Reading substitutions in a minibinder for a Pinin/SDK/MemA protein

The target is the Pinin/SDK/MemA protein domain-containing protein from Hortaea werneckii.

Target sequence: MPPPTSSSRGNTSNSSGKDSAQIRKELVKNRQEVKKLNDLLESKSDAASEQAMALGTRERELKGQIQSRHRRNVEQQAELRRAAPQPRAAGSWSSSGTGSPGIVPQTPRRGLGGTEFGGMLTTQEEAVRGEHDALREMREIEGRKERVWEKFGEEKRGIKEEIRKLEQEREELRGELGSS

Starting binder: PSLREILKMARKLAWAILYDLVSGIATPEEDLEEMERYYLAARAKSKPGSDAEINMKQAYENVKEVYNAPGADSPAIMYDVLKRIRFVIATLD

In silico complex, binder last:
């Protein structure tokens, strides 16, 4: 009976788990897949960082705008206090109920006799709205940054779970190789 | 409430204070007291010397400074408050 060796090979022709060459091939494939997933994780991390950096740049711009606008608004409020009409000693605006008939302000004017002073109040209101608009965008950026990192966190967990499964498979293949 | 929920409530209050500051609206003493409550609650759920304790203490001190000496730099101080709270939230993950 010439090939007892043939017999042995014939018995191992069903190369499932017993062929060390096939196990080594699967280990190389496993290592390549882990590398692909790590490269994917790095790519996802870089993308999240790039998005966060772009938002950070805009955030810094808005911080500068808000600080500058607030400084101007504080100065304008100080100017309005200096320019505001003082209560008149003539009693036209006071609690004196005995004013002459020729001086009858039906309602107090909004304390501002000139269009220029009224224009200063309108400009102050517009400046405050400008600050509010910048703050709204700033808060939206905070939310967008949070969502960028949440999305990356979900992707990272999924990729790391796949890597864990491949590492477990690798240890099983190494065990088979040691047994064969 | 969890430490994360406390920090999110503190962040929301910090934004409200910042909006009031830029609007020229008087910031109520109740909001400073509420920020103190959030700081103390966060401290109670934190390890001594942790990032959460250190940053929430400084955030509260910054809010006190804004209330005690409001001025042109108050928004910048409140941005530091927001930055610190956001940092602590991020380190919980």
């Amino acid at each position: 009976m010439p090939p007892p060796t043939s017999s042995s090979r014939g018995n191992t022709s069903n190369s499932s788990g017993k062929d060390s060459a096939q196990i080594r091939k699967e280990l190389v494939k496993n290592r390549q897949e882990v590398k692909k997933l790590n490269d994917l994780l790095e790519s996802k991390s870089d993308a999240a960082s790039e998005q966060a950096m772009a938002l950070g740049t805009r955030e810094r711009e808005l911080k500068g705008q808000i600080q500058s606008r607030h400084r101007r608004n504080v100065e304008q409020q100080a100017e309005l206090r200096r320019a505001a009409p003082q209560p008149r000693a003539a009693g036209s605006w006071s609690s004196s109920g005995t004013g002459s008939p020729g001086i009858v302000p039906q309602t107090p004017r909004r304390g501002l006799g000139g269009t220029e002073f009224g224009g200063m109040l309108t400009t102050q209101e517009e400046a405050v709205r400008g600050e509010h608009d910048a703050l709204r965008e700033m808060r939206e950026i905070e939310g967008r940054k949070e969502r960028v990192w949440e999305k990356f966190g979900e992707e990272k967990r999924g990729i790391k779970e796949e890597i864990r499964k491949l590492e477990q498979e690798r240890e099983e293949l190494r065990g088979e190789l040691g047994s064969s | 409430p969890s430490l994360r929920e406390i920090l999110k409530m503190a962040r929301k209050l910090a934004w409200a204070i910042l909006y009031d500051l830029v609007s020229g609206i008087a910031t109520p003493e109740e909001d400073l007291e509420e920020m103190e409550r959030y700081y103390l609650a966060a401290r109670a759920k934190s390890k001594p010397g942790s990032d959460a304790e250190i940053n929430m203490k400084q955030a509260y001190e910054n809010v006190k400074e804004v209330y005690n000496a409001p001025g042109a730099d108050s928004p910048a101080i409140m941005y530091d408050v927001l930055k610190r709270i956001r940092f602590v939230i991020a380190t919980l993950d």

All structures here come from computer models, and the effects on binding are predicted from them rather than measured.

Does I25K leave the predicted affinity of the starting binder, our reference, intact? No, it drops. The binder's Ile25 lies in a loop with no lasting target contact, and the lysine variant cannot be placed reliably on the target. The contacts do not explain this loss, and the reference stays.

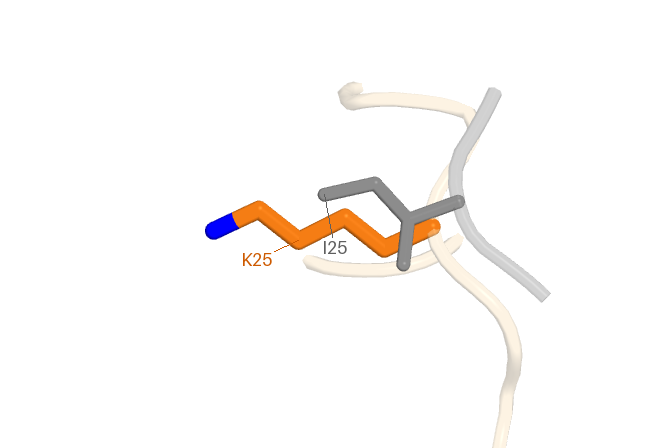
I25K is shown with the old side chain gray and the new one orange; target residues, blue in other close-ups, are too distant to appear. The close-ups each come from a single predicted structure, whose polar contacts are dashed; the description keeps to bonds found in a majority of the models.

Is L18F/V22K a gain, a loss or neutral for binding? A predicted loss. In the reference, Leu18 and Val22 of helix 1 both rest against the target's Leu135, and Val22 also meets its Glu131. The variant's placement is uncertain. Added bulk or charge may disturb this nonpolar contact, but neither substitution can be blamed alone.

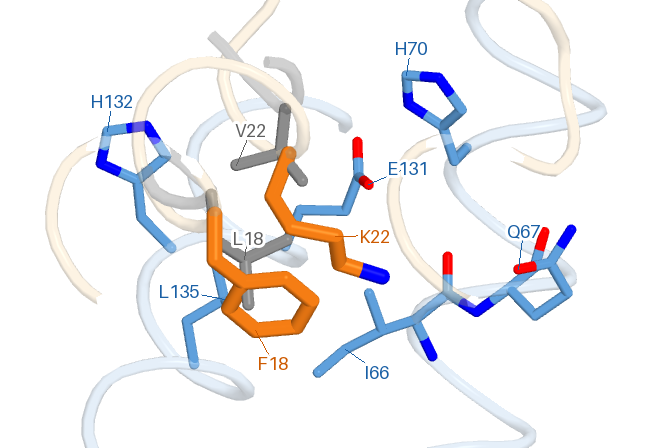
L18F/V22K is overlaid on the reference pose, with target residues including Glu131, His132 and Leu135.

Would a colleague be right that L21K binds more poorly than the reference? Yes, by prediction. Leu21 in binder helix 1 only grazes the target's His70, and the variant has no dependable pose, so the contacts say little about why.

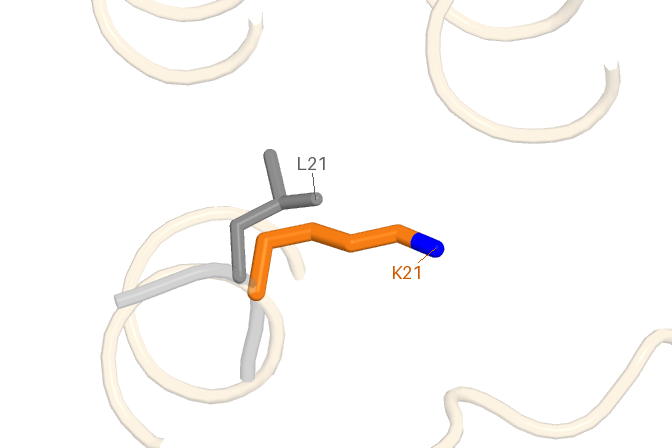
L21K is shown with no target residue near enough to draw.

Does R11L preserve the modelled affinity? No, it falls. Arg11 in binder helix 1 forms a salt bridge with the target's Glu146. The variant's contacts are unresolved, but leucine cannot pair with a carboxylate, which plausibly explains the loss.

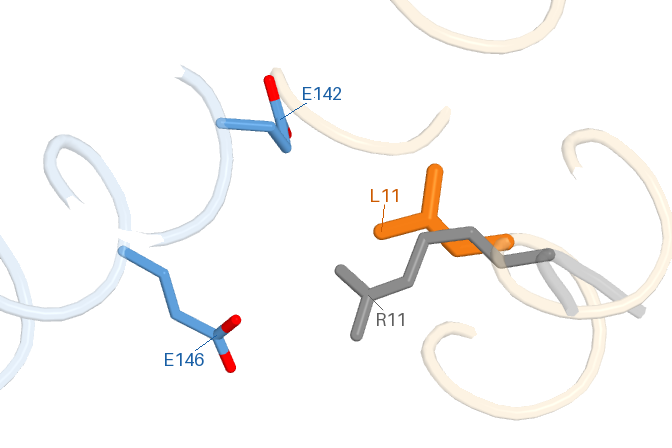
R11L is shown beside the target's Glu142 and Glu146.

How would you label Y79G: gain, loss or neutral? A loss in computed binding. Tyr79 in binder helix 4 nestles against the target's Lys63, Ile66 and Met138. No reliable complex emerges with glycine, which probably leaves a gap there and may also loosen the helix.

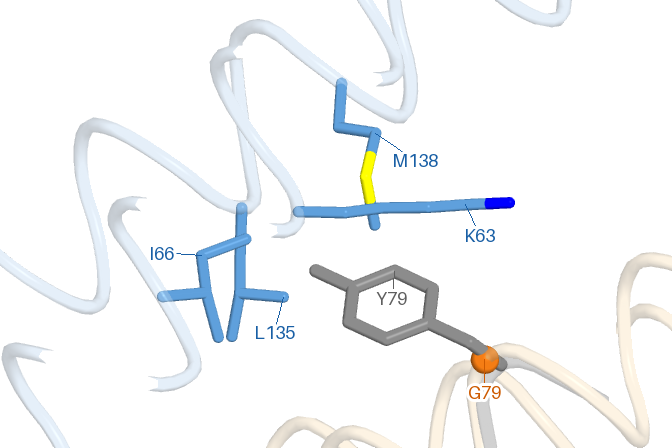
Y79G is shown with the target's Lys63, Ile66, Leu135 and Met138.

Is it true that S23N binds less well than the reference? Yes, according to the prediction. Ser23 in binder helix 1 brushes the target's Val128 and His132, while the asparagine variant has no clear docking position. Space may be limited here, though such faint contacts cannot settle that.

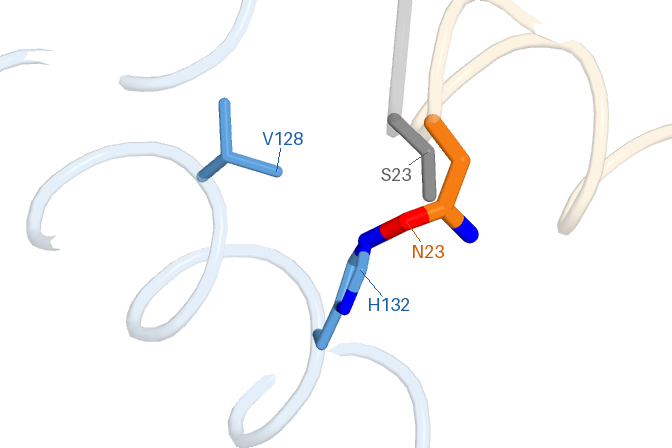
S23N is shown near the target's Val128 and His132.

Is the expected affinity unchanged by Y19R? No, it declines. Tyr19 in binder helix 1 leans on the target's Leu135. Where arginine would sit is unclear, but its flexible, charged side chain is likely a poorer partner for leucine than an aromatic ring.

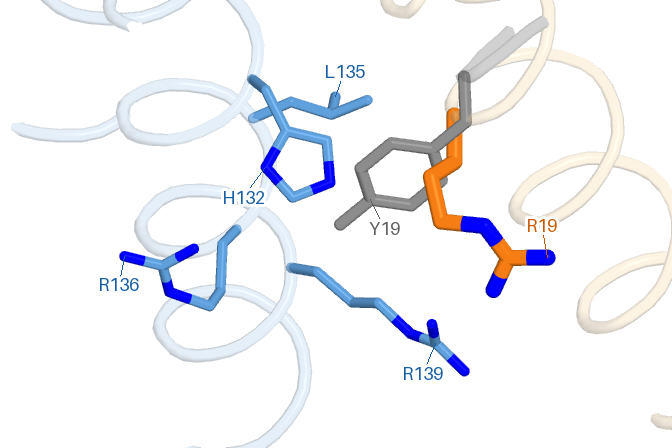
Y19R is shown with the target's His132, Leu135, Arg136 and Arg139.

Does W15H count as a gain, a loss or neutral? A loss in predicted binding. Trp15 in binder helix 1 lies across the target's Met138, Arg139 and Glu142, and hydrogen bonds to that glutamate. The variant gives no trustworthy pose. Histidine can also donate a hydrogen bond, but its smaller ring probably covers too little surface.

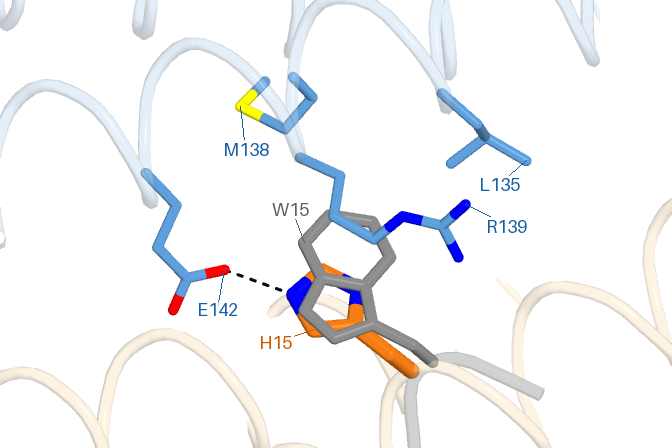
W15H is shown with the target's Leu135, Met138, Arg139 and Glu142.

If a colleague expects P75Q to bind more weakly than the reference, should you agree? Yes, its predicted binding is weaker. Pro75, early in binder helix 4, sits against the target's His70. The variant's arrangement is uncertain, but proline's rigid ring may provide both a compact contact and a local shape that glutamine lacks.

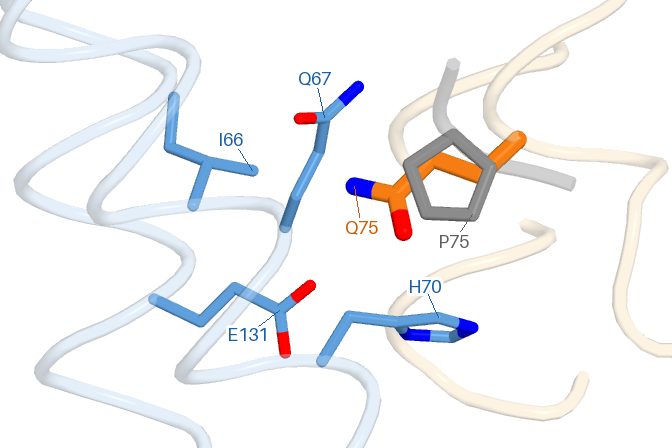
P75Q is shown with the target's Ile66, Gln67, His70 and Glu131.

Does L18V/Y19S leave the computed affinity intact? No, it decreases. The binder's Leu18 and Tyr19 both touch the target's Leu135, and the variant cannot be positioned with confidence. Shorter side chains may leave that leucine uncovered, although this round cannot separate their effects.

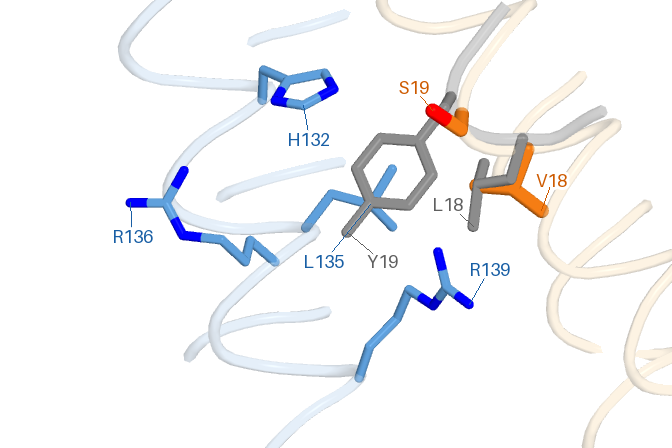
L18V/Y19S is shown with the target's His132, Leu135, Arg136 and Arg139.

Is Y19S alone a gain, a loss or neutral? A predicted loss, again without a settled pose. Replacing the binder's Tyr19 is therefore costly even with Leu18 present. Together with Y19R, this suggests that the ring's contact with the target's Leu135 matters.

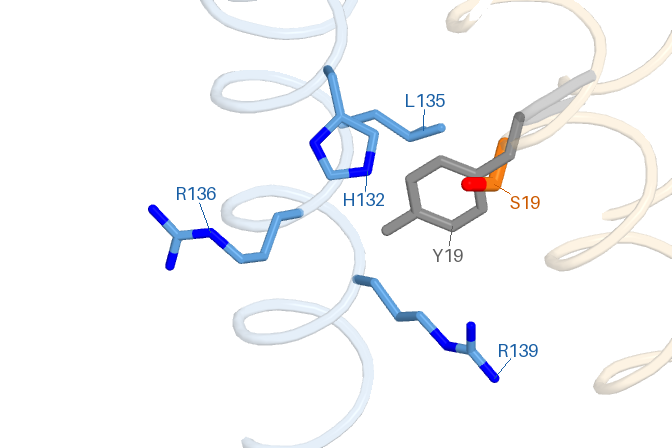
Y19S is shown with the target's His132, Leu135, Arg136 and Arg139.

Would you side with a colleague who ranks W15S below the reference? Yes, its modelled binding is weaker. The variant's pose is undetermined, but serine is presumably too short to cover the target's Met138, Arg139 and Glu142 as the binder's Trp15 does.

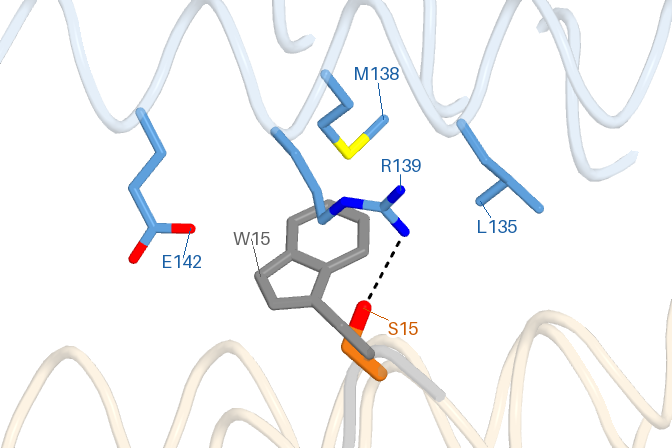
W15S is shown with the target's Leu135, Met138, Arg139 and Glu142.

Does S23K/G71E keep the predicted affinity where it is? No, it falls. The binder's Ser23 skims the target's Val128 and His132, and binder loop residue Gly71 just reaches the target's His70. The new contacts cannot be assigned. Crowding by lysine and lost loop flexibility are both possible, but this round isolates neither.

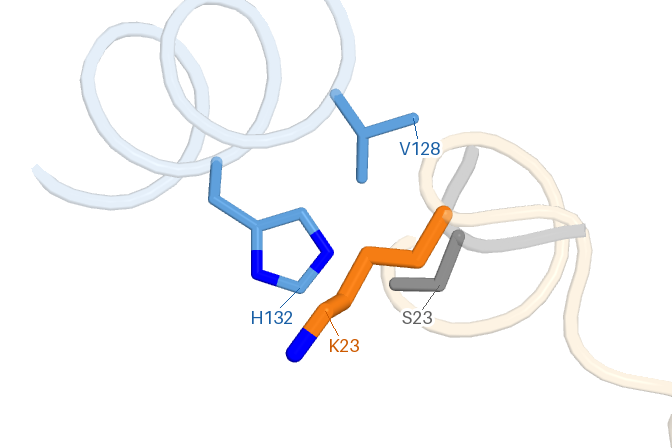
S23K is overlaid on the reference pose beside the target's Val128 and His132.

Is W15E a gain, a loss or neutral? A predicted loss, and no convincing complex is modelled. As with histidine and serine, losing the broad ring of the binder's Trp15 is the likely cause, perhaps compounded by repulsion from the target's Glu142.

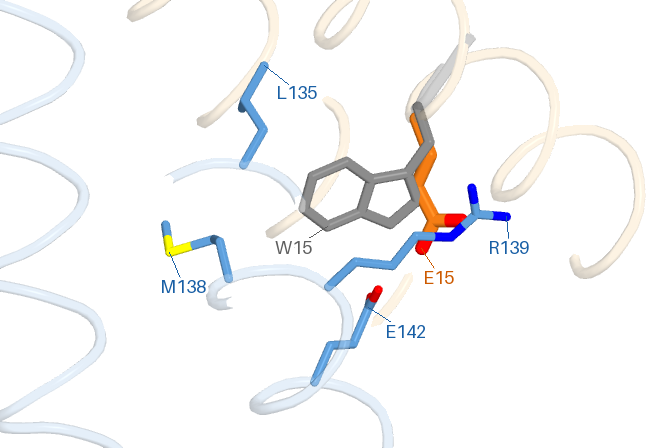
W15E is overlaid on the reference pose with the target's Leu135, Met138, Arg139 and Glu142.

Is it true that L18I/Y19R binds less well than the reference? Yes, in the prediction, so the starting binder remains the reference. Both original residues contact the target's Leu135, and the variant's placement is doubtful. Y19R already loses alone, and isoleucine does not rescue it.

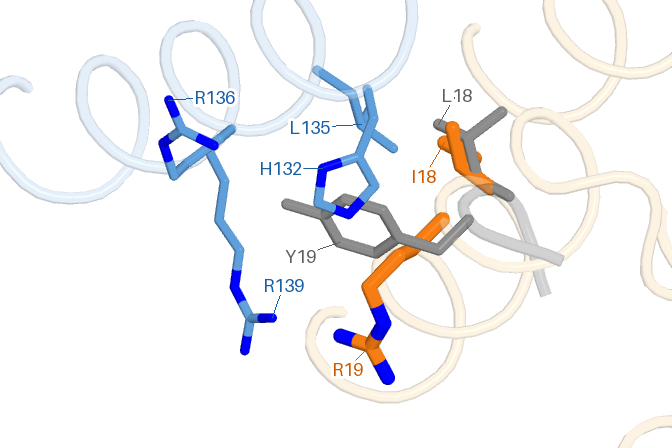
L18I/Y19R is shown with the target's His132, Leu135, Arg136 and Arg139.

Does Y79F leave the predicted affinity unchanged? No, it rises greatly, and this variant becomes the reference. The binder's Phe79 keeps the contacts with the target's Lys63, Ile66 and Met138 and adds Gln67. Binder Val22 now reaches target His132, while binder Ala76 trades its backbone hydrogen bond to Gln67 for packing. Only a hydroxyl is removed, so the site seems to prefer a wholly nonpolar ring.

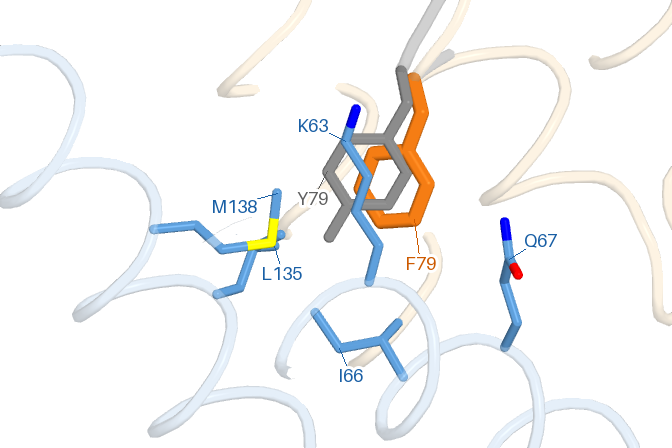
Y79F is shown with the target's Lys63, Ile66, Gln67, Leu135 and Met138.

How would you label R86N/A90W: gain, loss or neutral? A predicted gain, and both substitutions join Y79F in the reference. In binder helix 4, Asn86 gives up arginine's salt bridges to the target's Glu59 and Glu142, but still touches Glu142 and hydrogen bonds to it. Where binder Ala90 has no stable contact, Trp90 spreads over the target's Glu142, Lys145, Glu146 and Trp149 and hydrogen bonds to Glu146.

Elsewhere, the binder's Ala72 and Ala76 gain backbone hydrogen bonds to target Gln67, while its Val22 and Phe79 lose their newly added contacts. The extra surface under tryptophan could explain the gain, but neither substitution is tested alone.

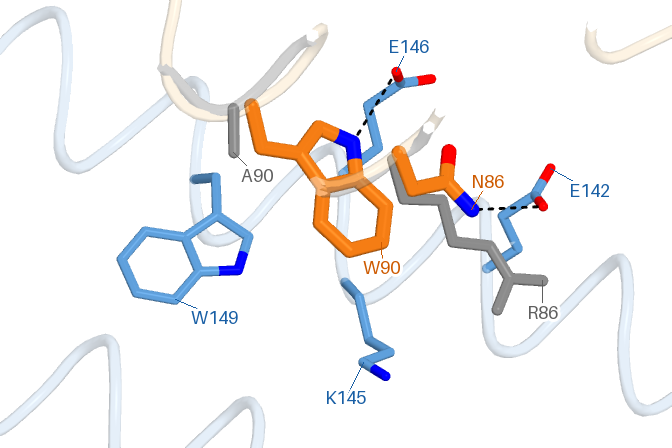
R86N/A90W is shown with the target's Glu142, Lys145, Glu146 and Trp149, the earlier binder overlaid on the new pose.

Should you agree with a colleague who ranks W15L/L21Y below the reference? Yes, its predicted binding is far weaker, and the reference stays. The binder's Leu15 touches only the target's Arg139, losing tryptophan's contacts with Leu135, Met138 and Glu142, including the hydrogen bond. Binder Arg11 also loses its hold on Glu142, and binder Asn86 its packing there. Binder Tyr21, like leucine, only grazes target His70. The contacts point toward W15L, though the round does not isolate it.

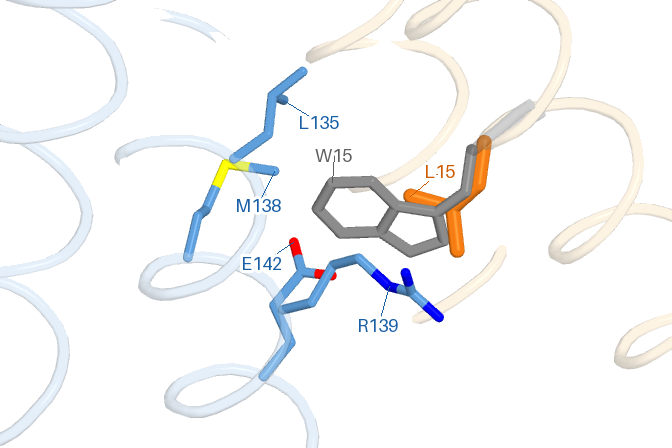
W15L is shown with the target's Leu135, Met138, Arg139 and Glu142.

The best design carries Y79F/R86N/A90W. Its interface is modelled with confidence, and it is predicted to bind far better than the start.

Final sequence: PSLREILKMARKLAWAILYDLVSGIATPEEDLEEMERYYLAARAKSKPGSDAEINMKQAYENVKEVYNAPGADSPAIMFDVLKRINFVIWTLD

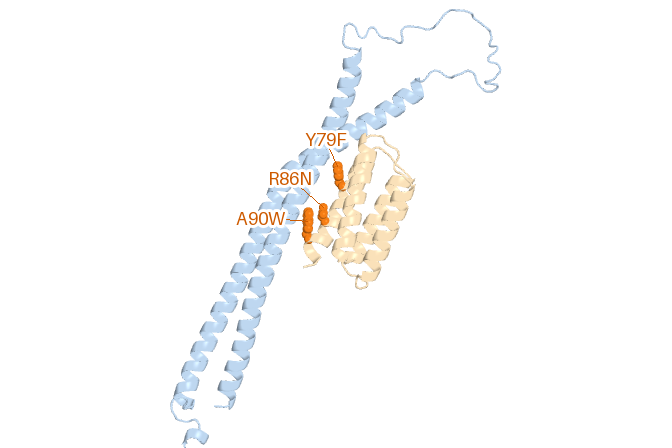
The final complex shows the target in pale blue and the binder in pale orange, with side chains changed from the start as orange spheres.

What does this target want from a binder? In helix 1, the predictions favor tryptophan at position 15, the packing of Leu18, Tyr19 and Val22 around the target's Leu135, and a positive Arg11 facing the target's Glu142 and Glu146. They also favor a small Ser23, which hydrogen bonds to target His132 in the final design.

In helix 4, the predictions favor Pro75 against the target's His70, phenylalanine at position 79 against its Lys63, Ile66 and Met138, and binder Asn86 together with Trp90 along the target's helix from Glu142 to Trp149. They disfavor trading the binder's aromatic interface residues for small or charged ones, and placing lysine at positions 21 or 25, even though those positions make little or no direct contact.